# Design review: a nanobody against ribonuclease VapC

Target, the bacterial ribonuclease VapC: MSGLKYILDTNIIIGLLKANPTAIALAESVRLDLGECAISQITRMELLGCKGISEAEESSIHQFLACCVVLMIDETVECEAIRFRKHSSLKLPDAIIAATAQVHNLNLLSLDERLVSQYERAVKDNR

Starting nanobody: QVQLQESGGGLVQAGGSLRLSCKASGITVSKYLMTWYRQAPGKERELVALILVVGITLTVDSVKGRFTISRDNVQNTVYLEMNNLKPEDTAVYYCNANNSEEDAEYWGQGTQVTVSS

Here is the predicted structure of the unmutated complex.
């Protein structure tokens, strides 16, 4: 529990599962330890709710998620997601991920540079 | 023809150690997400540990610190080192190989691990 450092979004997880070179480079740059990682409940919903995925792809997602800490969207996260929606251009799923990261004091790991930039800017503005 | 052959199971007293092996043929283990599962009688199969294509490993909380997954690309084999075994670790252990890009998933036949108190 107290060892969590990172929250992963959908794109970095898919990248790691598919051995995407950019995802690998990012994971290596922070010496990623999956035991220090969490995901948002919304990320689990996005991964498992994807239409048209193959059985092997769905199985790999389940395999990854079985080892992850899943952080639920509680009232505190909901309140912060609303703030992100009002004060940034983040779409709702991204606002939930950013709020979860902020509430749990986690670093956001994502291949979406726009999301990371908006999150980091928002964190600085709220301090 | 793809085969995953588990070995190394057996009977061990609580607190003991075992090393399971999963030797693959017909695939290259370094190109697959490799996972160990276990299934106790009357229970659903559950994931124990995995190693990603990139070599990052993960273990579930119930075995964290006691079990270690590893991969030997020269021998084309995945291992599960099991230490400080407990009676609740008693199960048939299965090796799984998954490559989502090729829509390919394979299972071994399993190896029995029995931990006596």
């Amino acid at each position: 529990m107290s060892g969590l450092k990172y929250i992963l979004d959908t794109n970095i997880i898919i990248g790691l599962l598919k051995a995407n070179p950019t995802a690998i480079a990012l994971a290596e740059s922070v010496r990623l330890d999956l035991g220090e990682c969490a995901i948002s409940q919304i990320t689990r919903m996005e991964l498992l709710g994807c239409k048209g995925i193959s059985e092997a792809e769905e199985s790999s997602i389940h395999q990854f998620l079985a080892c992850c800490v899943v952080l639920m969207i509680d009232e505190t996260v909901e309140c912060e997601a609303i703030r992100f929606r009002k004060h940034s251009s983040l779409k709702l799923p991204d606002a939930i991920i950013a709020a979860t990261a902020q509430v749990h004091n986690l670093n956001l790991l994502s291949l979406d540079e726009r999301l990371v930039s908006q999150y980091e800017r928002a964190v600085k503005d709220n301090r | 023809q793809v085969q995953l052959q588990e070995s190394g199971g057996g009977l061990v007293q609580a607190g003991g150690s075992l090393r399971l092996s999963c030797k693959a043929s017909g695939i290259t283990v370094s190109k697959y997400l490799m996972t160990w599962y276990r299934q106790a009688p009357g229970k659903e199969r559950e994931l124990v540990a995995l190693i990603l294509v990139v070599g990052i490993t993960l273990t579930v909380d119930s075995v964290k610190g006691r079990f270690t997954i590893s991969r030997d690309n020269v021998q084309n084999t995945v291992y599960l080192e099991m230490n400080n075994l407990k009676p609740e670790d008693t199960a048939v252990y299965y090796c799984n190989a998954n490559n989502s890009e090729e829509d390919a998933e394979y299972w071994g036949q399993g190896t029995q691990v029995t931990v006596s108190s």

The site centers on a target helix running from about E55 to C67. Its polar residues, including S59 and Q63, meet the binder's CDR3 and framework, while CDR2 covers a hydrophobic patch that includes target A19, I24, L34 and C67. Numbering is sequential along each chain and follows no antibody scheme.

The complexes are computed models, so every binding outcome is a prediction. Each trial modifies the parent, meaning the best design so far.

## Trial 1

The binder changes I to V at position 56, which rests on target L34, and E to D at position 101, which grazes target K18. The predicted interaction suffers, and both are dropped. V56 keeps its contact and D101 forms a salt bridge with target K18, but binder L47 leaves target A66. These contacts do not clearly explain the decline.

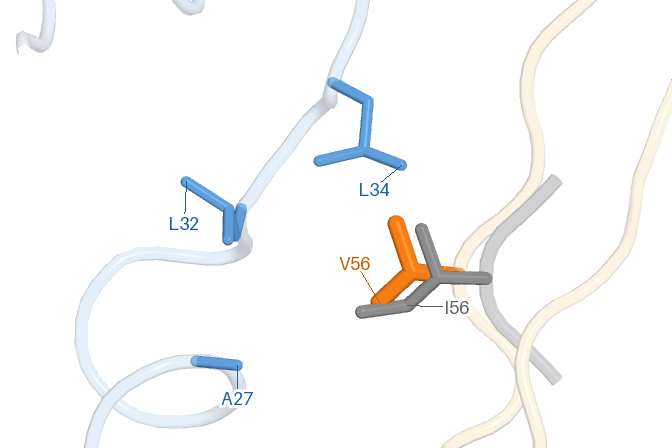
I to V at position 56 near target A27, L32 and L34, with the old side chain gray, the new orange and target residues blue. The close-ups each come from a single predicted structure, whose polar contacts are dashed; only those that persist from model to model count as bonds in the text.

## Trial 2

The substitutions are V to L at position 54, which touches target A19 and I24, and S to Q at position 100, which touches target E57. The modeled complex weakens sharply, and the parent stays. No reliable pose emerges; either longer side chain might fit poorly.

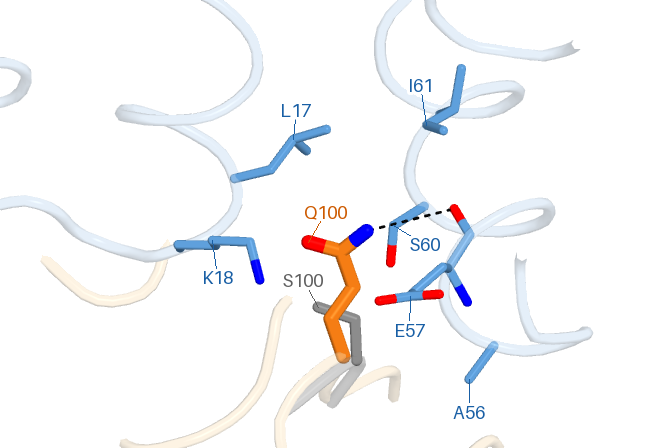
S to Q at position 100, near target L17, K18, E57 and S60.

## Trial 3

CDR3 takes S to I at position 100, against target E57, and D to N at position 103, which hydrogen-bonds to target S54 and the A56 backbone. According to the model, the pair likely enhances binding, and it is carried forward.

I100 spans target L17, K18, E57 and S60. N103 keeps the backbone bond but loses the bond to S54. The broader nonpolar packing of isoleucine is a plausible cause, though neither substitution is tested alone.

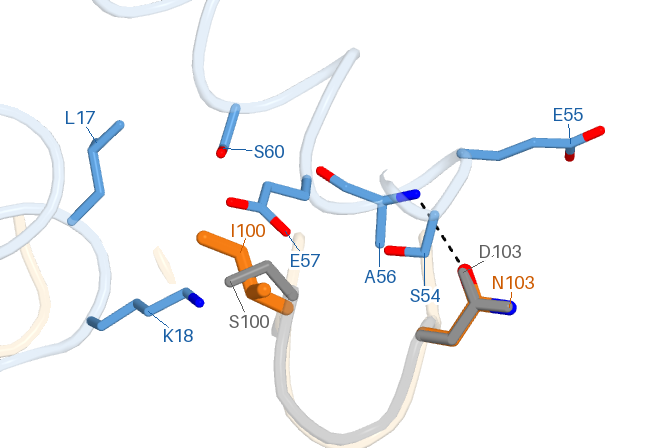
S to I at position 100 and D to N at position 103, near target L17, K18, S54, A56 and E57.

## Trial 4

This variant has V to A at position 53, which lies on target A19, and A to F at position 104, which skims target A56. Its predicted interaction suffers, so the parent stands. A53 hardly reaches A19, and F104 gains no real contact. Packing may be lost with nothing from the ring to compensate.

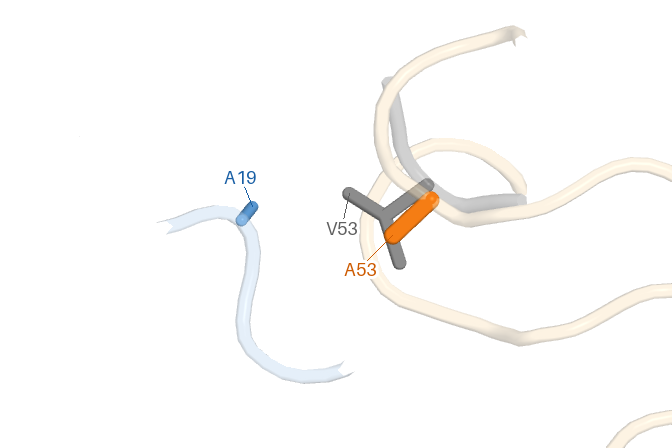
V to A at position 53, beside target A19.

## Trial 5

I to L at position 56, on target L34, accompanies N to D at position 98, which hydrogen-bonds to target Q63 and the A56 backbone. The computed complex weakens greatly, and both are discarded. The pose is too uncertain to read. Aspartate lacks the amide's hydrogen-bond donor and adds charge near acidic target residues, which could explain the loss.

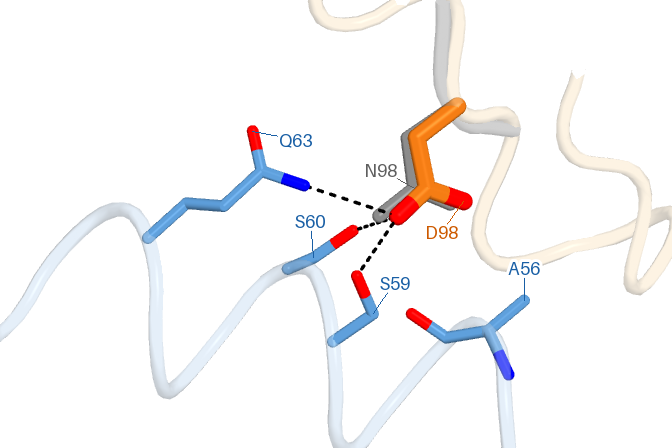
N to D at position 98, near target A56, S59, S60 and Q63.

## Trial 6

L to T at position 33, in light contact with target L17 and Q63, joins N to S at position 98, the partner of target A56 and Q63. The model suggests much diminished binding, and the parent remains. There is no dependable pose. Serine may be too short to bridge the two partners, although threonine could also contribute.

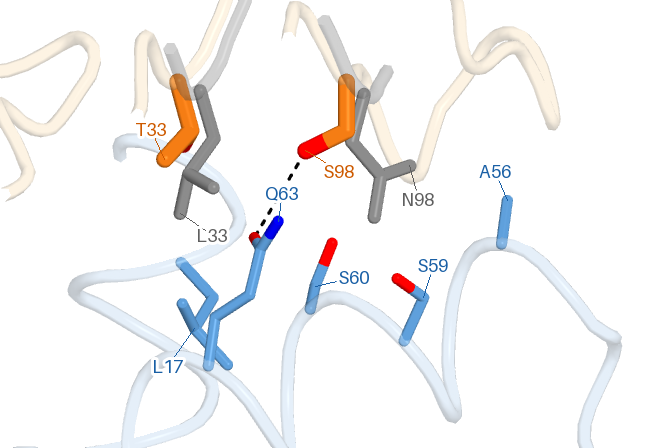
N to S at position 98 and L to T at position 33, near target L17, A56, S60 and Q63.

## Trial 7

The single substitution is L to D at position 58, which sits against target L34 and C67. The predicted interaction benefits, making this the new parent.

D58 keeps both contacts. Elsewhere, binder L33 meets target S60, binder T35 meets target Q63, and binder N98 bonds to target S59. A large hydrophobic residue seems unnecessary here, and replacing it may let the binder settle better on the helix.

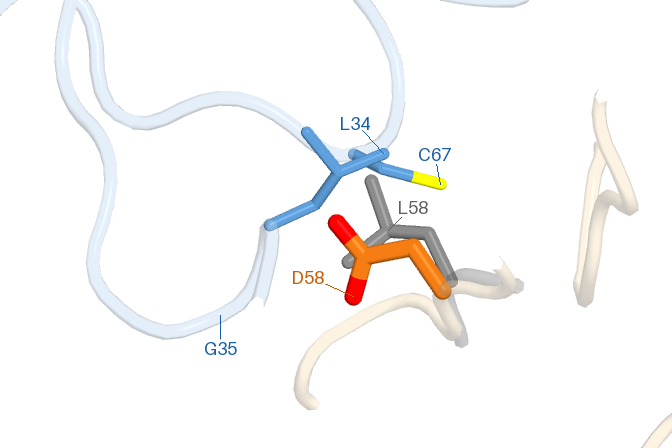
L to D at position 58, near target L34, G35 and C67.

## Trial 8

E to D at position 105 shortens a side chain that hydrogen-bonds to target S59. Owing to this substitution, the modeled complex weakens, and E105 is retained. D105 still bonds to S59, but binder N98 loses its bonds to target S59 and Q63. The shorter reach may pull CDR3 out of alignment.

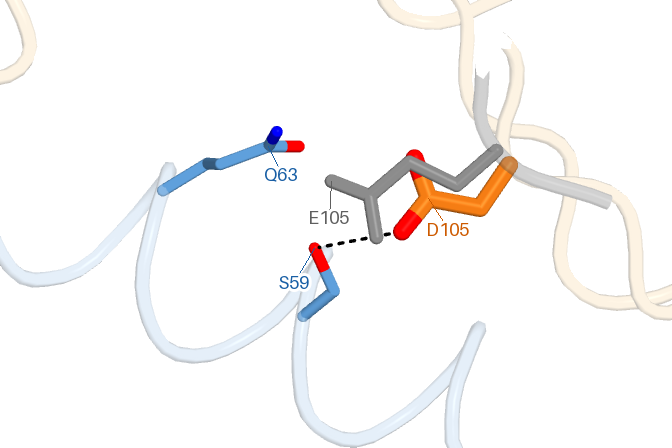
E to D at position 105, near target S59 and Q63.

## Trial 9

CDR2 takes I to L at position 56, on target L34, and D to A at position 58, on target L34 and C67. The model indicates that binding is likely enhanced, and both enter the parent.

L56 reaches target L16 and L32 as well as L34, while A58 preserves the contacts of aspartate. Leucine's shape probably suits this hydrophobic cluster, but alanine may share the credit. The result also points toward D98 as the problem in trial 5.

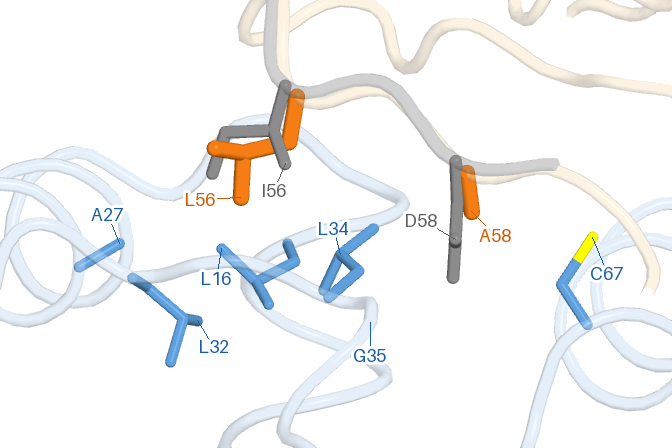
I to L at position 56 and D to A at position 58, near target L16, L32, L34 and C67.

## Trial 10

V to I at position 53 enlarges the residue on target A19. The predicted interaction is essentially unaffected, and the parent stays. I53 touches only A19, so its extra carbon apparently finds nothing more to cover.

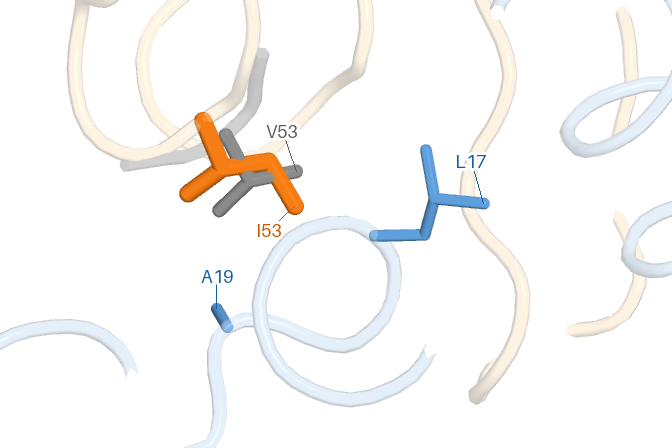
V to I at position 53, near target L17 and A19.

## Trial 11

A to I at position 58, on target L34 and C67, comes with I to H at position 100, on target L17, K18, E57 and S60. The computed complex weakens severely, and neither is kept. The binder cannot be placed with confidence. Renewed bulk at 58 or a rigid polar ring at 100 could be responsible.

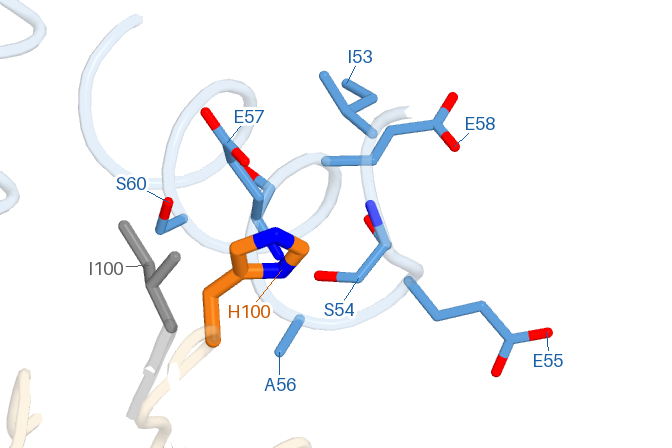
I to H at position 100, laid onto the parent's pose, near target S54, A56, E57 and S60.

## Trial 12

N to T at position 96 replaces a hydrogen-bond partner of target Q63. By the model's account, this likely has little effect on binding, and N96 stays. T96 only brushes Q63 and binder N98 loses its bond there too, while binder L50 gains contact with it. Packing may offset the missing bonds.

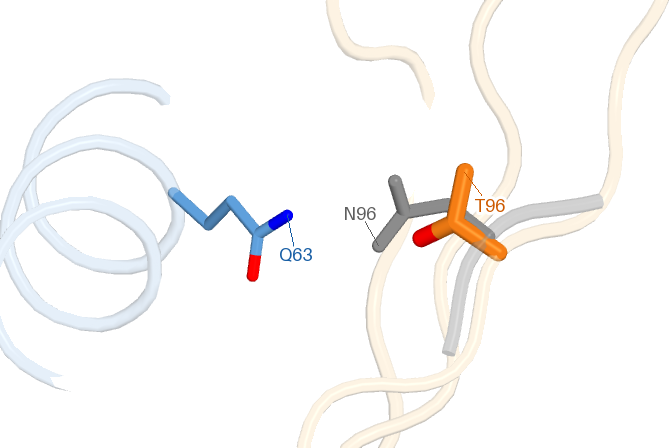
N to T at position 96, beside target Q63.

## Trial 13

The substitutions are L to I at position 50, on target C67, and E to R at position 105, bonded to target S59. The predicted interaction is about the same, leaving the parent in place. I50 adds target Q63, and R105 trades its hydrogen bond for a salt bridge with target E55. Binder V53 leaves target A19, so gains and losses may cancel.

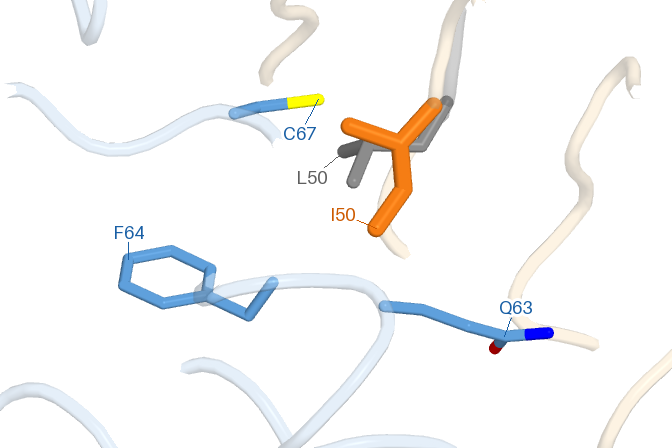
L to I at position 50, near target Q63, F64 and C67.

## Trial 14

L to R at position 33 alters the CDR1 residue resting on target S60. With it, the modeled complex weakens markedly, and L33 is retained.

R33 hydrogen-bonds to target S60 and Q63, but binder T35, L47 and L52 lose their packing on target Q63, A66 and F64, respectively. The long, charged side chain probably disturbs the fit along the helix by more than its new bonds repay.

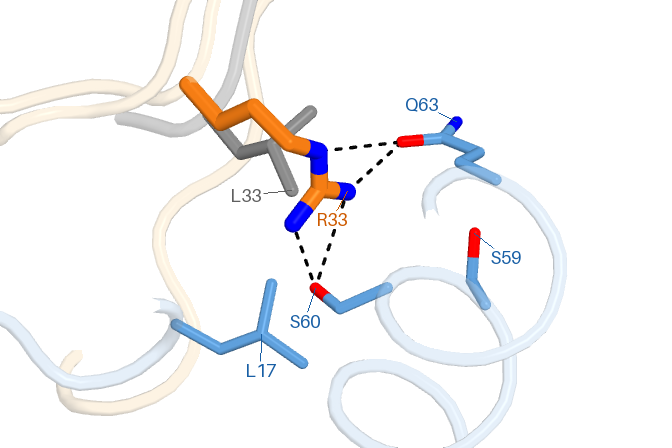
L to R at position 33, near target L17, S59, S60 and Q63.

## Trial 15

T to V at position 35, on target Q63, is paired with V to I at position 53, on target A19. The model expects no real effect on binding, and neither is adopted. Both keep their partners, as similar shapes might. Binder N98 adds bonds to target S59 and S60 without evident benefit.

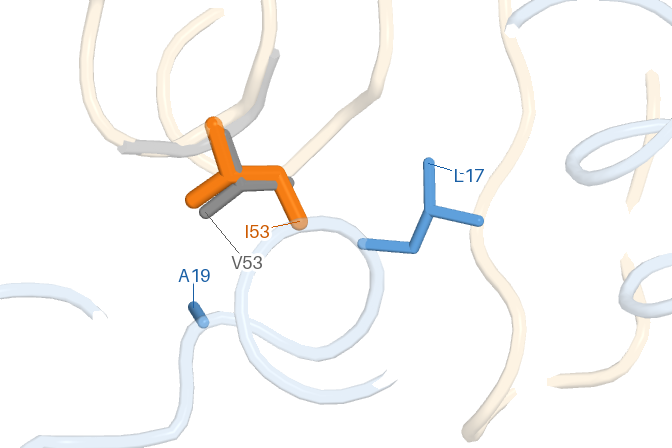
V to I at position 53, near target L17 and A19.

## Trial 16

L to F at position 56, among target L16, L32 and L34, joins N to Y at position 98, bonded to target A56 and Q63. The predicted interaction suffers heavily, and the parent stands. No trustworthy pose results; either aromatic ring might crowd the interface.

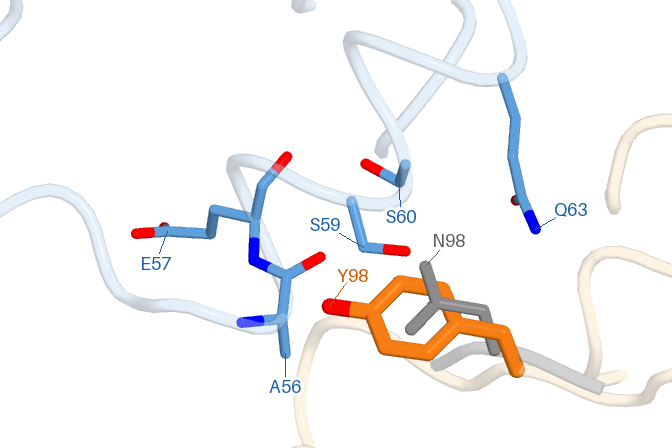
N to Y at position 98, near target A56, S59, S60 and Q63.

## Trial 17

I to R at position 100 replaces the residue spanning target L17, K18, E57 and S60. The computed complex holds about as before, and I100 stays. R100 loses K18 but keeps the others, adding hydrogen bonds to S60 and the E57 backbone. Its aliphatic stem may stand in for isoleucine.

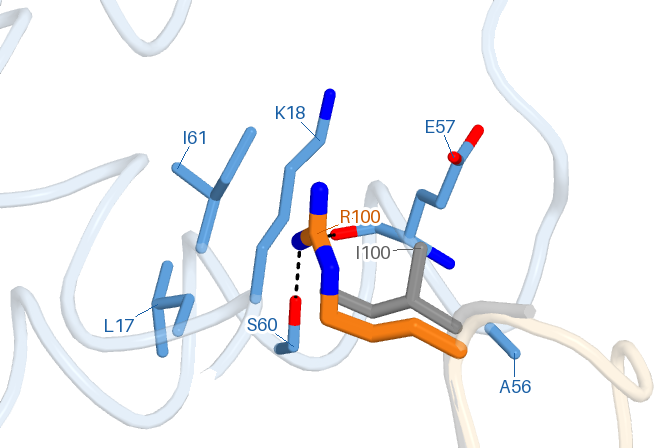
I to R at position 100, near target L17, K18, E57 and S60.

## Trial 18

T to W at position 35, on target Q63, comes with L to V at position 50, on target C67. From the model, the pair likely diminishes binding, and it is dropped. W35 spreads over target S60, Q63 and F64, but V50 scarcely reaches C67 and binder Y37 loses its bond to Q63. Crowding by the ring, lost packing at 50, or both may be the cause.

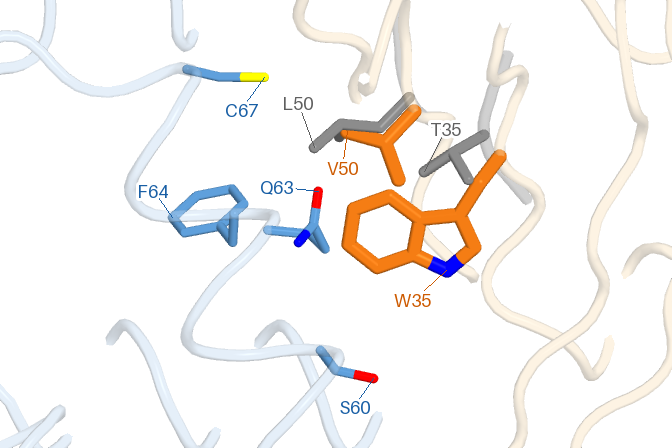
T to W at position 35 and L to V at position 50, near target S60, Q63, F64 and C67.

## The resulting design

The best design is the trial 9 variant: QVQLQESGGGLVQAGGSLRLSCKASGITVSKYLMTWYRQAPGKERELVALILVVGLTATVDSVKGRFTISRDNVQNTVYLEMNNLKPEDTAVYYCNANNIEENAEYWGQGTQVTVSS

It differs from the start at L56, A58, I100 and N103. It is predicted to bind far better, with a confidently modeled interface.

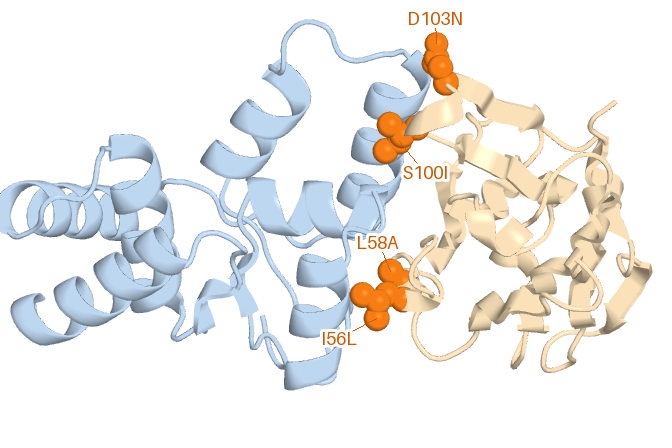
The final complex, with the target pale blue, the binder pale orange and side chains changed from the start as orange spheres.

## What this target wants

In CDR2, the predictions favor aliphatic side chains: leucine at 56 against target L16, L32 and L34, valine at 54, and valine or isoleucine at 53. Position 58 fares best in designs with alanine or aspartate.

Along the helix, they favor N98 bonding to target A56 and Q63, supported by binder Y37 and N103. Every variant replacing N98 fares far worse, although each carries a second substitution. Position 100 suits isoleucine or arginine, both reaching target L17. Position 105 appears to need length more than a particular charge, and 96 tolerates threonine.

The predictions argue directly against arginine at 33 and aspartate at 105. Paired substitutions also cast doubt on aromatic rings at 35, 56, 98 and 100, and on smaller residues at 50 and 53. Extra hydrogen bonds or salt bridges do not reliably improve predicted binding, especially when existing packing is lost.